Researcher: The target is a harmonin-like protein from Schistocerca, possibly a single domain of it: MRCVVQVDVVLLMDAADRRFGFSVAGGQDDGASARVDHVQPGSPADKADLEVGDEILEVNGRSLEDASHTEVISHIHQCIRSRTICLRVKRRSGNRLGE

The starting nanobody, numbered sequentially along its chain, is: QVQLVESGGGLVQAGGSLRLSCAVSGRTENILMAGWFRQAPGKEREFVATILWSSGKTLYADSVKGRFTISRDTAKNMVFLQMNSLKIEDTALYYCAVNLRVKGASPPPGDDNFYWGQGTQVTVSS

Predicted structure:
């Protein structure tokens, strides 16, 4: 059985680390959708239940449909100033927890 | 454009309460989320609370959890922050902010896609 959901995930940046605690692979120029590649245990991303394999559809309301990998990273880095990022993700049922 | 007007700040004794309001006008049909941020003199602006506009889901900084409550009224385009059990360290200029949903993959340079009010001062005395 396959279940696909869209979820808004809001992360608060760690004050000491100035990071959200996830990494992204992919983008239009890589021939693949932008996806969560790694979630650091104990990080804001982990606490917000972001999962490896989540397809990232939007960053703070901006669509990533046509974004290169560099543009995806740029969107995420711009969220450092607000210390908050809202991700809209597409998740399949049965995604592994953690790594 | 988008305009945000904060109100409700003031001087209050430690342990007291205040309620901040933020009126949002302009491109309000595109609001993705709203939030409150604060900045004390000599410090970086810090996150306080956010609320997703459609679902009402909230997120709080650890320093205010259990004491502050963010809410919104989508019919009136209002954002509120109820602040209880105020501490001296809550003294700051409080900003309302909204994030708008937009089309396109390329952000304007230096734009984190937030629109900010002018701020309302909260001063907590002993």
């Amino acid at each position: 059985m396959r279940c696909v959901v869209q979820v808004d995930v809001v992360l608060l940046m760690d004050a000491a680390d100035r990071r959200f605690g996830f990494s992204v692979a992919g983008g239009q120029d890589d021939g693949a959708s932008a996806r969560v590649d790694h979630v650091q245990p104990g990080s804001p991303a982990d606490k917000a239940d972001l999962e490896v394999g989540d397809e990232i559809l939007e960053v703070n309301g901006r669509s990533l449909e046509d974004a290169s990998h560099t543009e995806v990273i740029s969107h995420i880095h711009q969220c450092i100033r607000s210390r908050t990022i809202c991700l809209r993700v597409k998740r399949r049922s049965g995604n592994r927890l953690g790594e | 454009q988008v305009q945000l007007v904060e109100s409700g700040g003031g001087l209050v004794q430690a342990g007291g309460s205040l309620r901040l309001s933020c009126a949002v006008s302009g491109r309000t049909e595109n609001i993705l989320m709203a939030g409150w941020f604060r900045q004390a003199p000599g410090k970086e602006r810090e996150f306080v609370a956010t609320i997703l506009w459609s679902s009402g889901k909230t997120l709080y900084a650890d320093s205010v959890k259990g004491r502050f409550t963010i809410s919104r009224d989508t019919a009136k385009n209002m954002v509120f922050l109820q602040m209880n059990s105020l501490k001296i360290e809550d003294t700051a200029l409080y900003y309302c902010a909204v994030n708008l949903r937009v089309k396109g993959a390329s952000p304007p340079p230096g734009d984190d896609n937030f629109y900010w009010g002018q701020g309302t001062q909260v001063t907590v005395s002993s």

Modeller: Every structure and binding effect discussed here is predicted, not measured.

Researcher: The first round changes binder alanine 105 to serine, in CDR3. Is that an improvement or a regression?

Modeller: A predicted improvement, and it is carried forward. The starting design has no reliable placement on the target, whereas this one does. Ser105 makes no lasting target contact, so the contacts don't explain the gain.

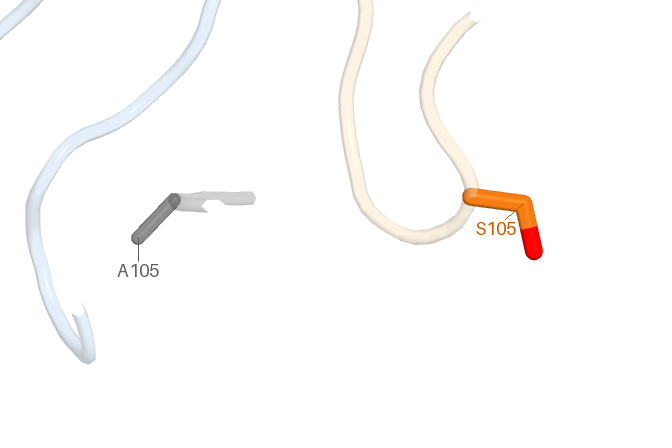
Alanine 105 to serine, with the old binder laid onto the new pose; old side chains are gray, new ones orange, and target residues, where drawn, blue. Only one of the repeated predictions is pictured each time, with dashes for its possible hydrogen bonds; only those that persist from model to model count as bonds in the text.

Researcher: Does changing leucine 32 to isoleucine in CDR1, with arginine 101 to valine in CDR3, favour binding or disfavour it?

Modeller: It strongly disfavours predicted binding. Binder Leu32 rests against target Asn60 and Cys86, and binder Arg101 forms a salt bridge with target Glu58. The variant has no dependable pose. Losing the charge pair may contribute, but the edits can't be separated.

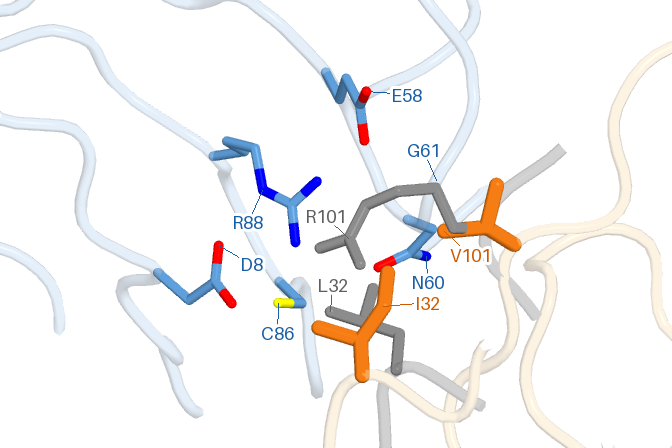
Leucine 32 to isoleucine and arginine 101 to valine, with target Glu58, Asn60, Cys86 and Arg88.

Researcher: If we changed aspartate 111 to glutamate in CDR3, would binding suffer?

Modeller: Yes, it is expected to. Asp111 only grazes target Arg62 and Gln78, yet lengthening it while keeping the charge leaves the pose uncertain. Such faint contacts offer little explanation.

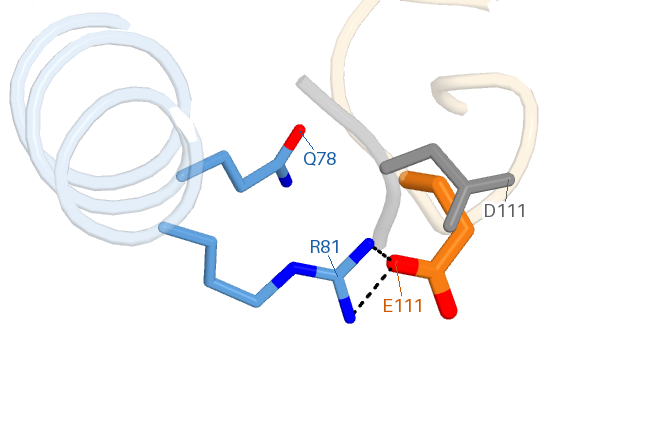
Aspartate 111 to glutamate, with target Gln78 and Arg81.

Researcher: How does leucine 52 to isoleucine, in CDR2, look for binding?

Modeller: Poor; modelled binding deteriorates. Leu52 lies against target Val10, and with isoleucine no clear binding mode emerges. Branching nearer the backbone may spoil that hydrophobic fit.

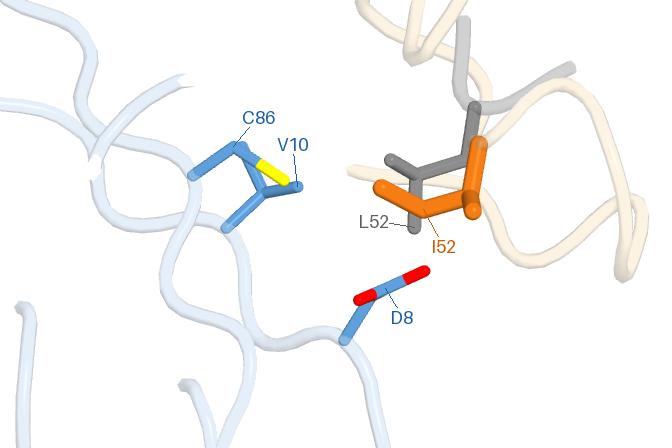
Leucine 52 to isoleucine, with target Asp8, Val10 and Cys86.

Researcher: Is proline 108 to glutamate, in CDR3, worth synthesizing for tighter binding?

Modeller: Probably not; predicted binding is about the same, so proline stays. The residue trades a light touch on target Arg62 for one on Gln78, and the pose shifts. The binder gains contacts with target Asp8, Arg62 and Cys86 but loses others with Asn60 and Gly61, which may even out.

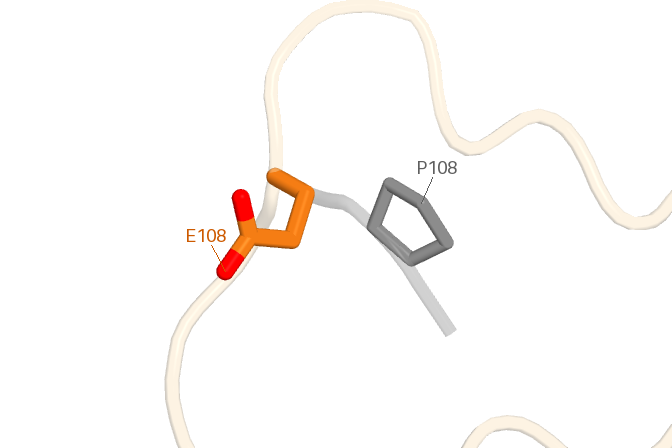
Proline 108 to glutamate in the binder.

Researcher: How would aspartate 112 to serine, in CDR3, change the interaction?

Modeller: It is predicted to weaken it. Asp112 hydrogen bonds through its backbone to target Asn60, and the serine variant can't be placed reliably. Serine has the same backbone, so the aspartate side chain may help position the loop.

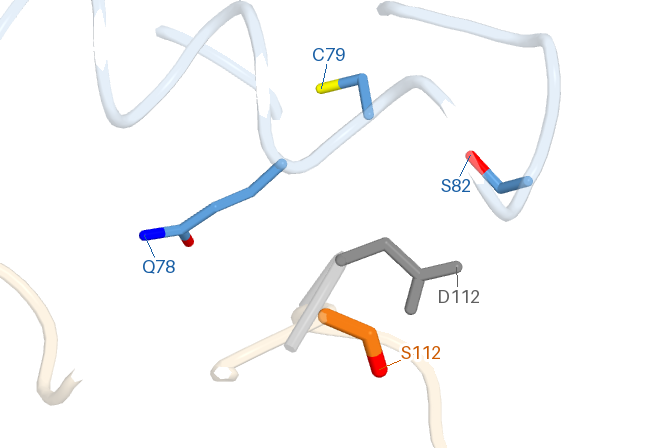
Aspartate 112 to serine, with target Gln78, Cys79 and Ser82.

Researcher: Is glycine 110 to glutamine, in CDR3, an improvement or a regression over the best design so far?

Modeller: Neither; it is predicted to perform on par, and glycine stays. That fits a position where neither residue holds a target contact.

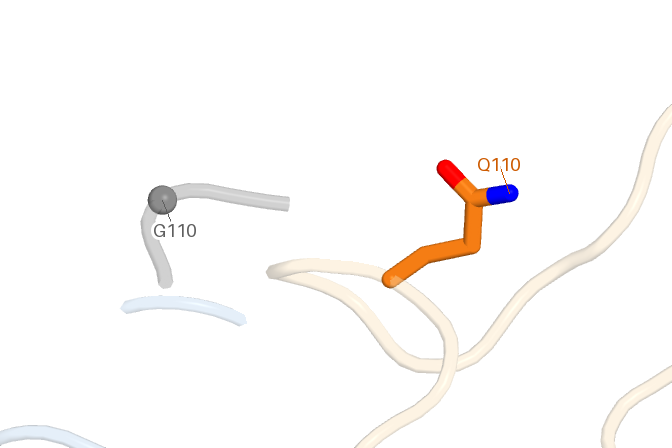
Glycine 110 to glutamine, with the old binder laid onto the new pose.

Researcher: Do asparagine 99 to phenylalanine and valine 102 to threonine, both in CDR3, favour binding or disfavour it?

Modeller: They heavily disfavour modelled binding, leaving no trustworthy pose. Binder Asn99 hydrogen bonds to the backbone of target Asn60, while binder Val102 pairs backbone to backbone with target Gly61. A phenylalanine side chain can't make asparagine's bond, though either edit could be responsible.

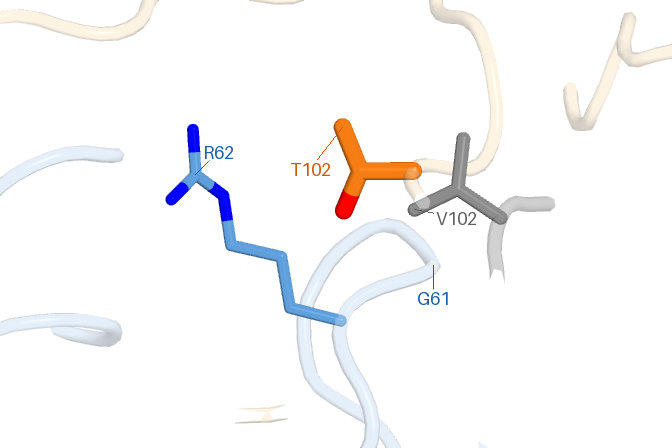
Valine 102 to threonine, with target Gly61 and Arg62.

Researcher: Would binding suffer from leucine 32 to methionine, in CDR1?

Modeller: Yes, predicted binding suffers. Leucine's fit against target Asn60 and Cys86 gives way to an uncertain pose. A longer, more flexible side chain may be hard to accommodate there.

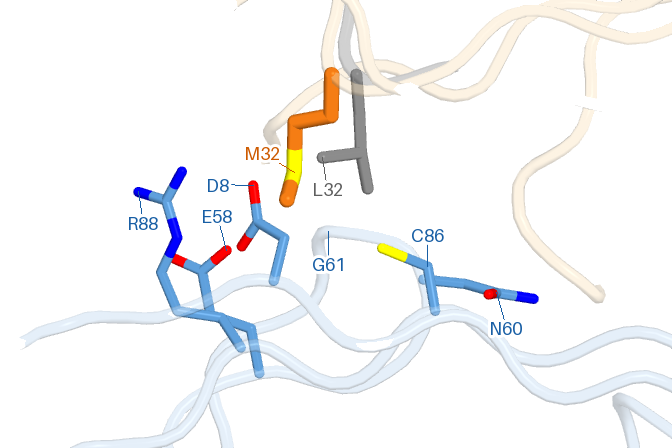
Leucine 32 to methionine, with target Asn60, Gly61 and Cys86.

Researcher: How does threonine 50 to serine, in CDR2, look?

Modeller: Poor; computed binding declines. Thr50 only brushes target Val10, yet without its methyl group the binder has no settled placement. That slight contact doesn't account for the loss.

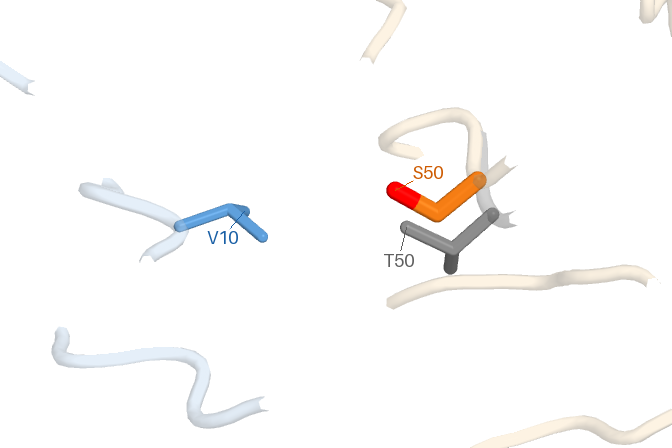
Threonine 50 to serine, with target Val10.

Researcher: Is phenylalanine 114 to lysine, in CDR3, worth synthesizing?

Modeller: Yes, likely worth it: predicted binding improves, and Lys114 joins Ser105 in the best design so far. Both the old and new residues sit against target Ser82, while binder Ser106 gains a backbone hydrogen bond to target Arg62. The benefit may therefore come indirectly, through the loop's shape.

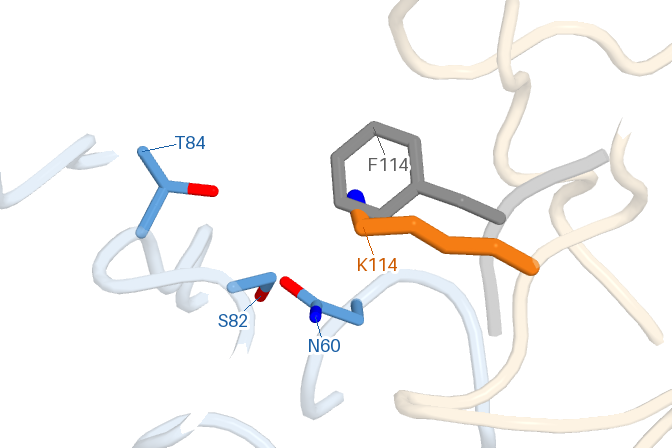
Phenylalanine 114 to lysine, with target Asn60, Ser82 and Thr84.

Researcher: How would leucine 32 to valine, in CDR1, change the interaction?

Modeller: It is predicted to strengthen it greatly, and valine is kept. It gives up target Asn60 but still meets Cys86. Binder Phe47, Thr50 and Leu52 gain packing against target Arg83, Thr84 and Cys86, respectively. The shorter side chain plausibly lets this whole face settle closer, which also fits methionine's poor showing.

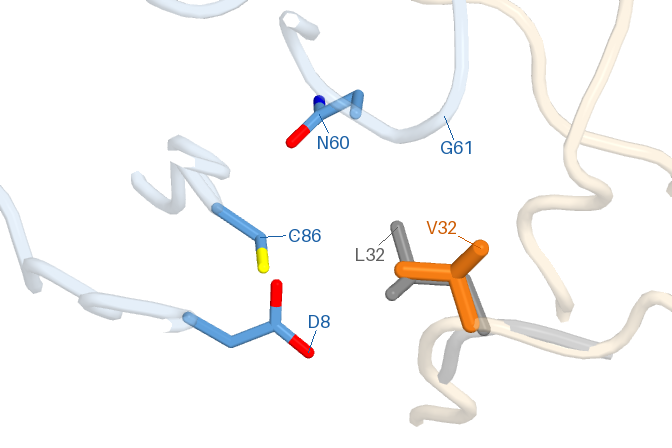
Leucine 32 to valine, with target Asp8, Asn60, Gly61 and Cys86.

Researcher: Is serine 105 to threonine, in CDR3, an improvement or a regression?

Modeller: Neither; modelled binding is on par, so serine remains. Ser105 now skims target Arg62 and threonine makes no persistent contact, suggesting that this touch matters little.

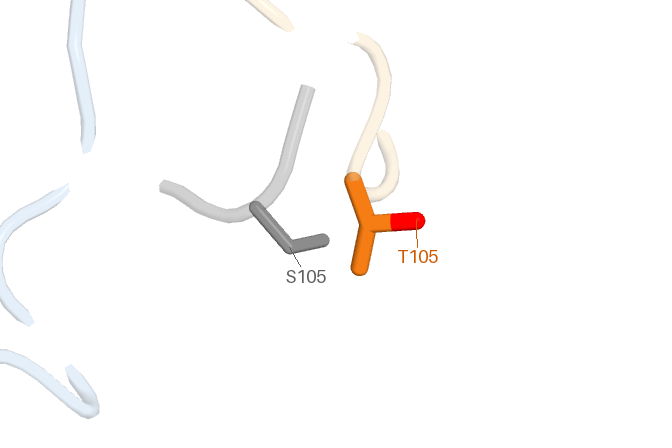
Serine 105 to threonine in the binder.

Researcher: Do proline 107 to leucine and proline 108 to serine, in CDR3, favour binding or disfavour it?

Modeller: They disfavour it in the prediction. Both prolines lightly touch target Arg62. Leu107 presses against it more fully, while Ser108 grazes target Gln78, but binder Phe47 and Thr50 lose target Arg83 and Thr84. Prolines restrain a backbone, so replacing both may disturb how the binder sits.

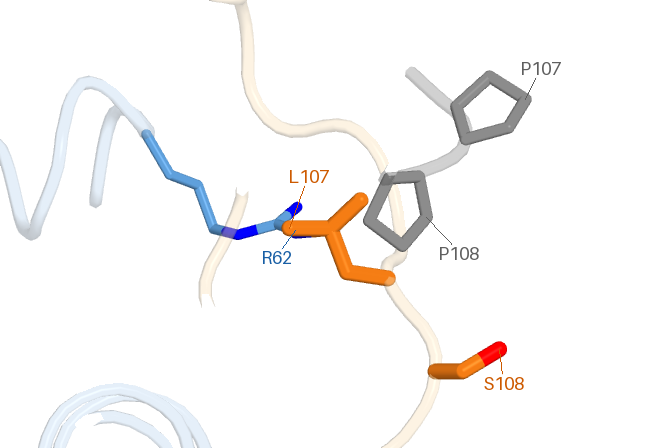
Proline 107 to leucine and proline 108 to serine, with target Arg62 and the old binder laid onto the new pose.

Researcher: With threonine 58 to alanine in CDR2 and serine 106 to glutamate in CDR3, would binding suffer?

Modeller: No, it is expected to improve, and both edits are carried forward. Binder position 58 holds no target contact either way. Ser106's backbone bond to target Arg62 becomes a faint touch from Glu106, but binder Pro108 now packs against that arginine, and binder Asp112 gains a backbone hydrogen bond to target Gln78. A negative charge near arginine might help, though no salt bridge appears and neither edit is tested alone.

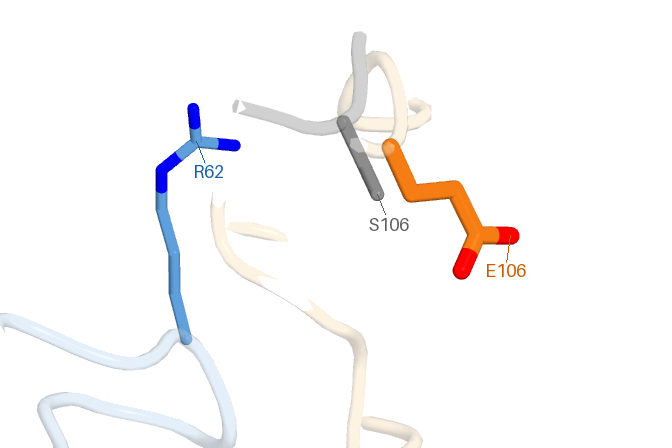
Serine 106 to glutamate, with target Arg62.

Researcher: How does asparagine 113 to leucine, in CDR3, look for binding?

Modeller: Poor; predicted binding deteriorates. Asn113 hydrogen bonds to the backbone of target Asn60, whereas leucine only packs, against target Asn60, His75 and Gln78. Binder Asp112 gains packing with target Ser82 but loses its bond to Gln78, and binder Ser54 and Leu59 lose their links to target Asp8 and Leu11. Extra nonpolar contact seems a poor substitute for a bond that sets the alignment.

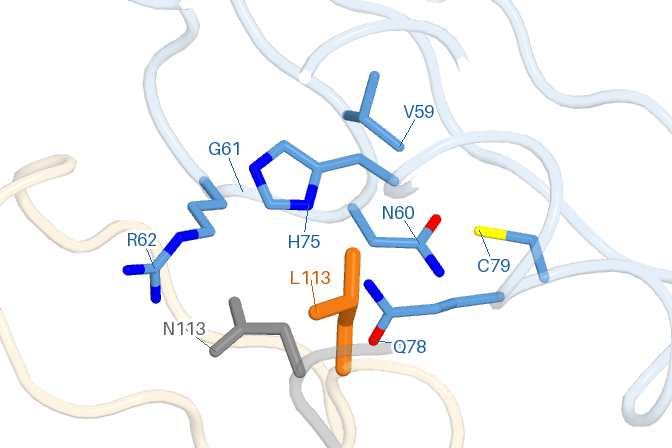
Asparagine 113 to leucine, with target Asn60, Arg62, His75 and Gln78.

Researcher: Is valine 32 to phenylalanine, in CDR1, worth synthesizing?

Modeller: No, it is predicted to bind far worse. The ring reaches target Asn60 and Gly61 as well as Cys86, but binder Thr50 and Lys57 lose their packing against target Thr84 and Val10, and binder Ser54 its hydrogen bond to target Asp8. Bulk here probably props CDR2 away from the target.

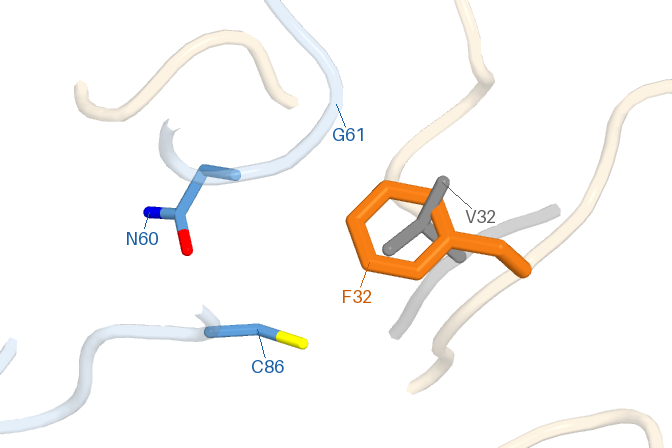
Valine 32 to phenylalanine, with target Asn60, Gly61 and Cys86.

Researcher: How would asparagine 99 to tyrosine and aspartate 112 to glycine, in CDR3, change the interaction?

Modeller: They would sharply weaken the modelled interaction. Tyr99 still lies against target Asn60 but lacks asparagine's hydrogen bond. Asp112 engages target Asn60, Gln78, Cys79 and Ser82, and glycine keeps none of these. Binder Gly104 and Pro108 also lose their hold on target Arg62. Both edits appear to remove polar anchors, so neither takes the blame alone.

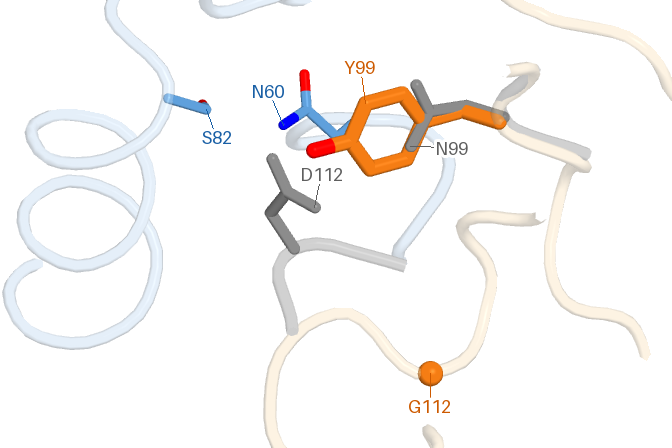
Asparagine 99 to tyrosine and aspartate 112 to glycine, with target Asn60 and Ser82 and the old binder laid onto the new pose.

Researcher: Is arginine 101 to glutamine with valine 102 to leucine, in CDR3, an improvement or a regression?

Modeller: A predicted regression. Gln101 replaces the salt bridge to target Glu58 with a neutral hydrogen bond. Leu102 keeps valine's contacts with target Gly61 and Arg62 and adds a backbone bond to Ser63. Other new contacts form with target Arg62 and Ser82, but binder Pro108 loses its packing and binder Asp112 its backbone bonds. The lost charge pair may matter, though it isn't isolated.

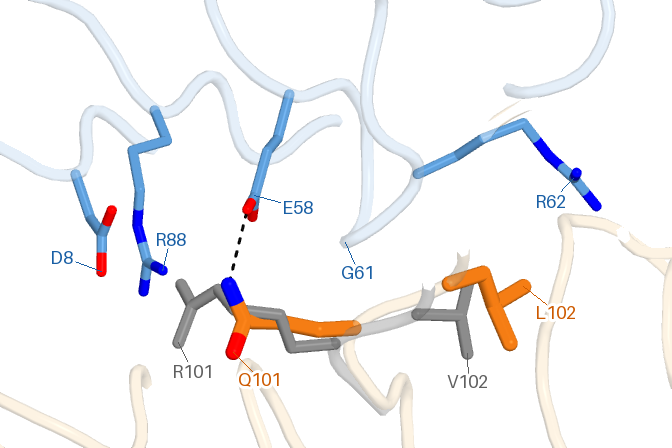
Arginine 101 to glutamine and valine 102 to leucine, with target Glu58, Gly61, Arg62 and Arg88.

Researcher: Which design is best overall?

Modeller: The one combining leucine 32 to valine, threonine 58 to alanine, alanine 105 to serine, serine 106 to glutamate and phenylalanine 114 to lysine. It is predicted to bind far better than the start, with a confidently modelled interface.

Its sequence is: QVQLVESGGGLVQAGGSLRLSCAVSGRTENIVMAGWFRQAPGKEREFVATILWSSGKALYADSVKGRFTISRDTAKNMVFLQMNSLKIEDTALYYCAVNLRVKGSEPPPGDDNKYWGQGTQVTVSS

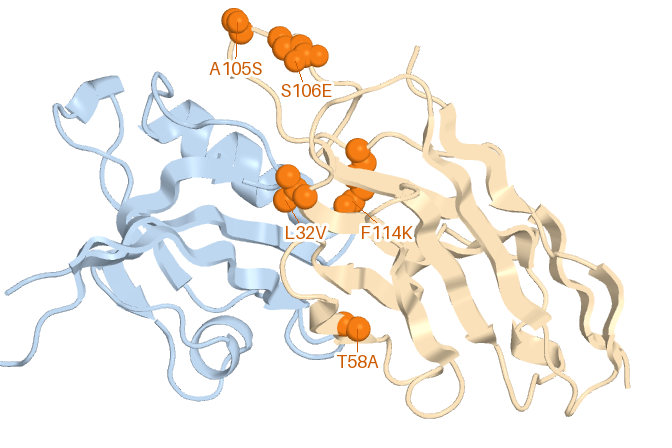
The whole final complex, with the target pale blue, the binder pale orange and side chains that differ from the start as orange spheres.

Researcher: What does this target want from a binder?

Modeller: The predictions favour close, largely hydrophobic packing on its strands. Binder position 32 does best with compact valine, which joins Met33 against target Cys86. Binder Phe47, Thr50, Leu52, Lys57 and Leu59 cover target Val10 to Leu12 and Thr84, while binder Ser54 hydrogen bonds to target Asp8.

Around the target's Asn60 loop and nearby helix, they favour polar anchors from CDR3. Binder Asn99 and Asn113 bond to the backbone of target Asn60, binder Asp112 bridges loop and helix, and binder Arg101 pairs with target Glu58, though the evidence at 99 and 101 comes from paired edits. The backbones of binder Val102 and Gly104 hold target Gly61 and Arg62. Binder Ser105 and Lys114 are also favoured, perhaps indirectly.

The predictions argue against bulk at binder position 32, trading the polar anchors for nonpolar contact, and replacing prolines 107 and 108 together. Even conservative edits at binder positions 50, 52 and 111 weaken predicted binding.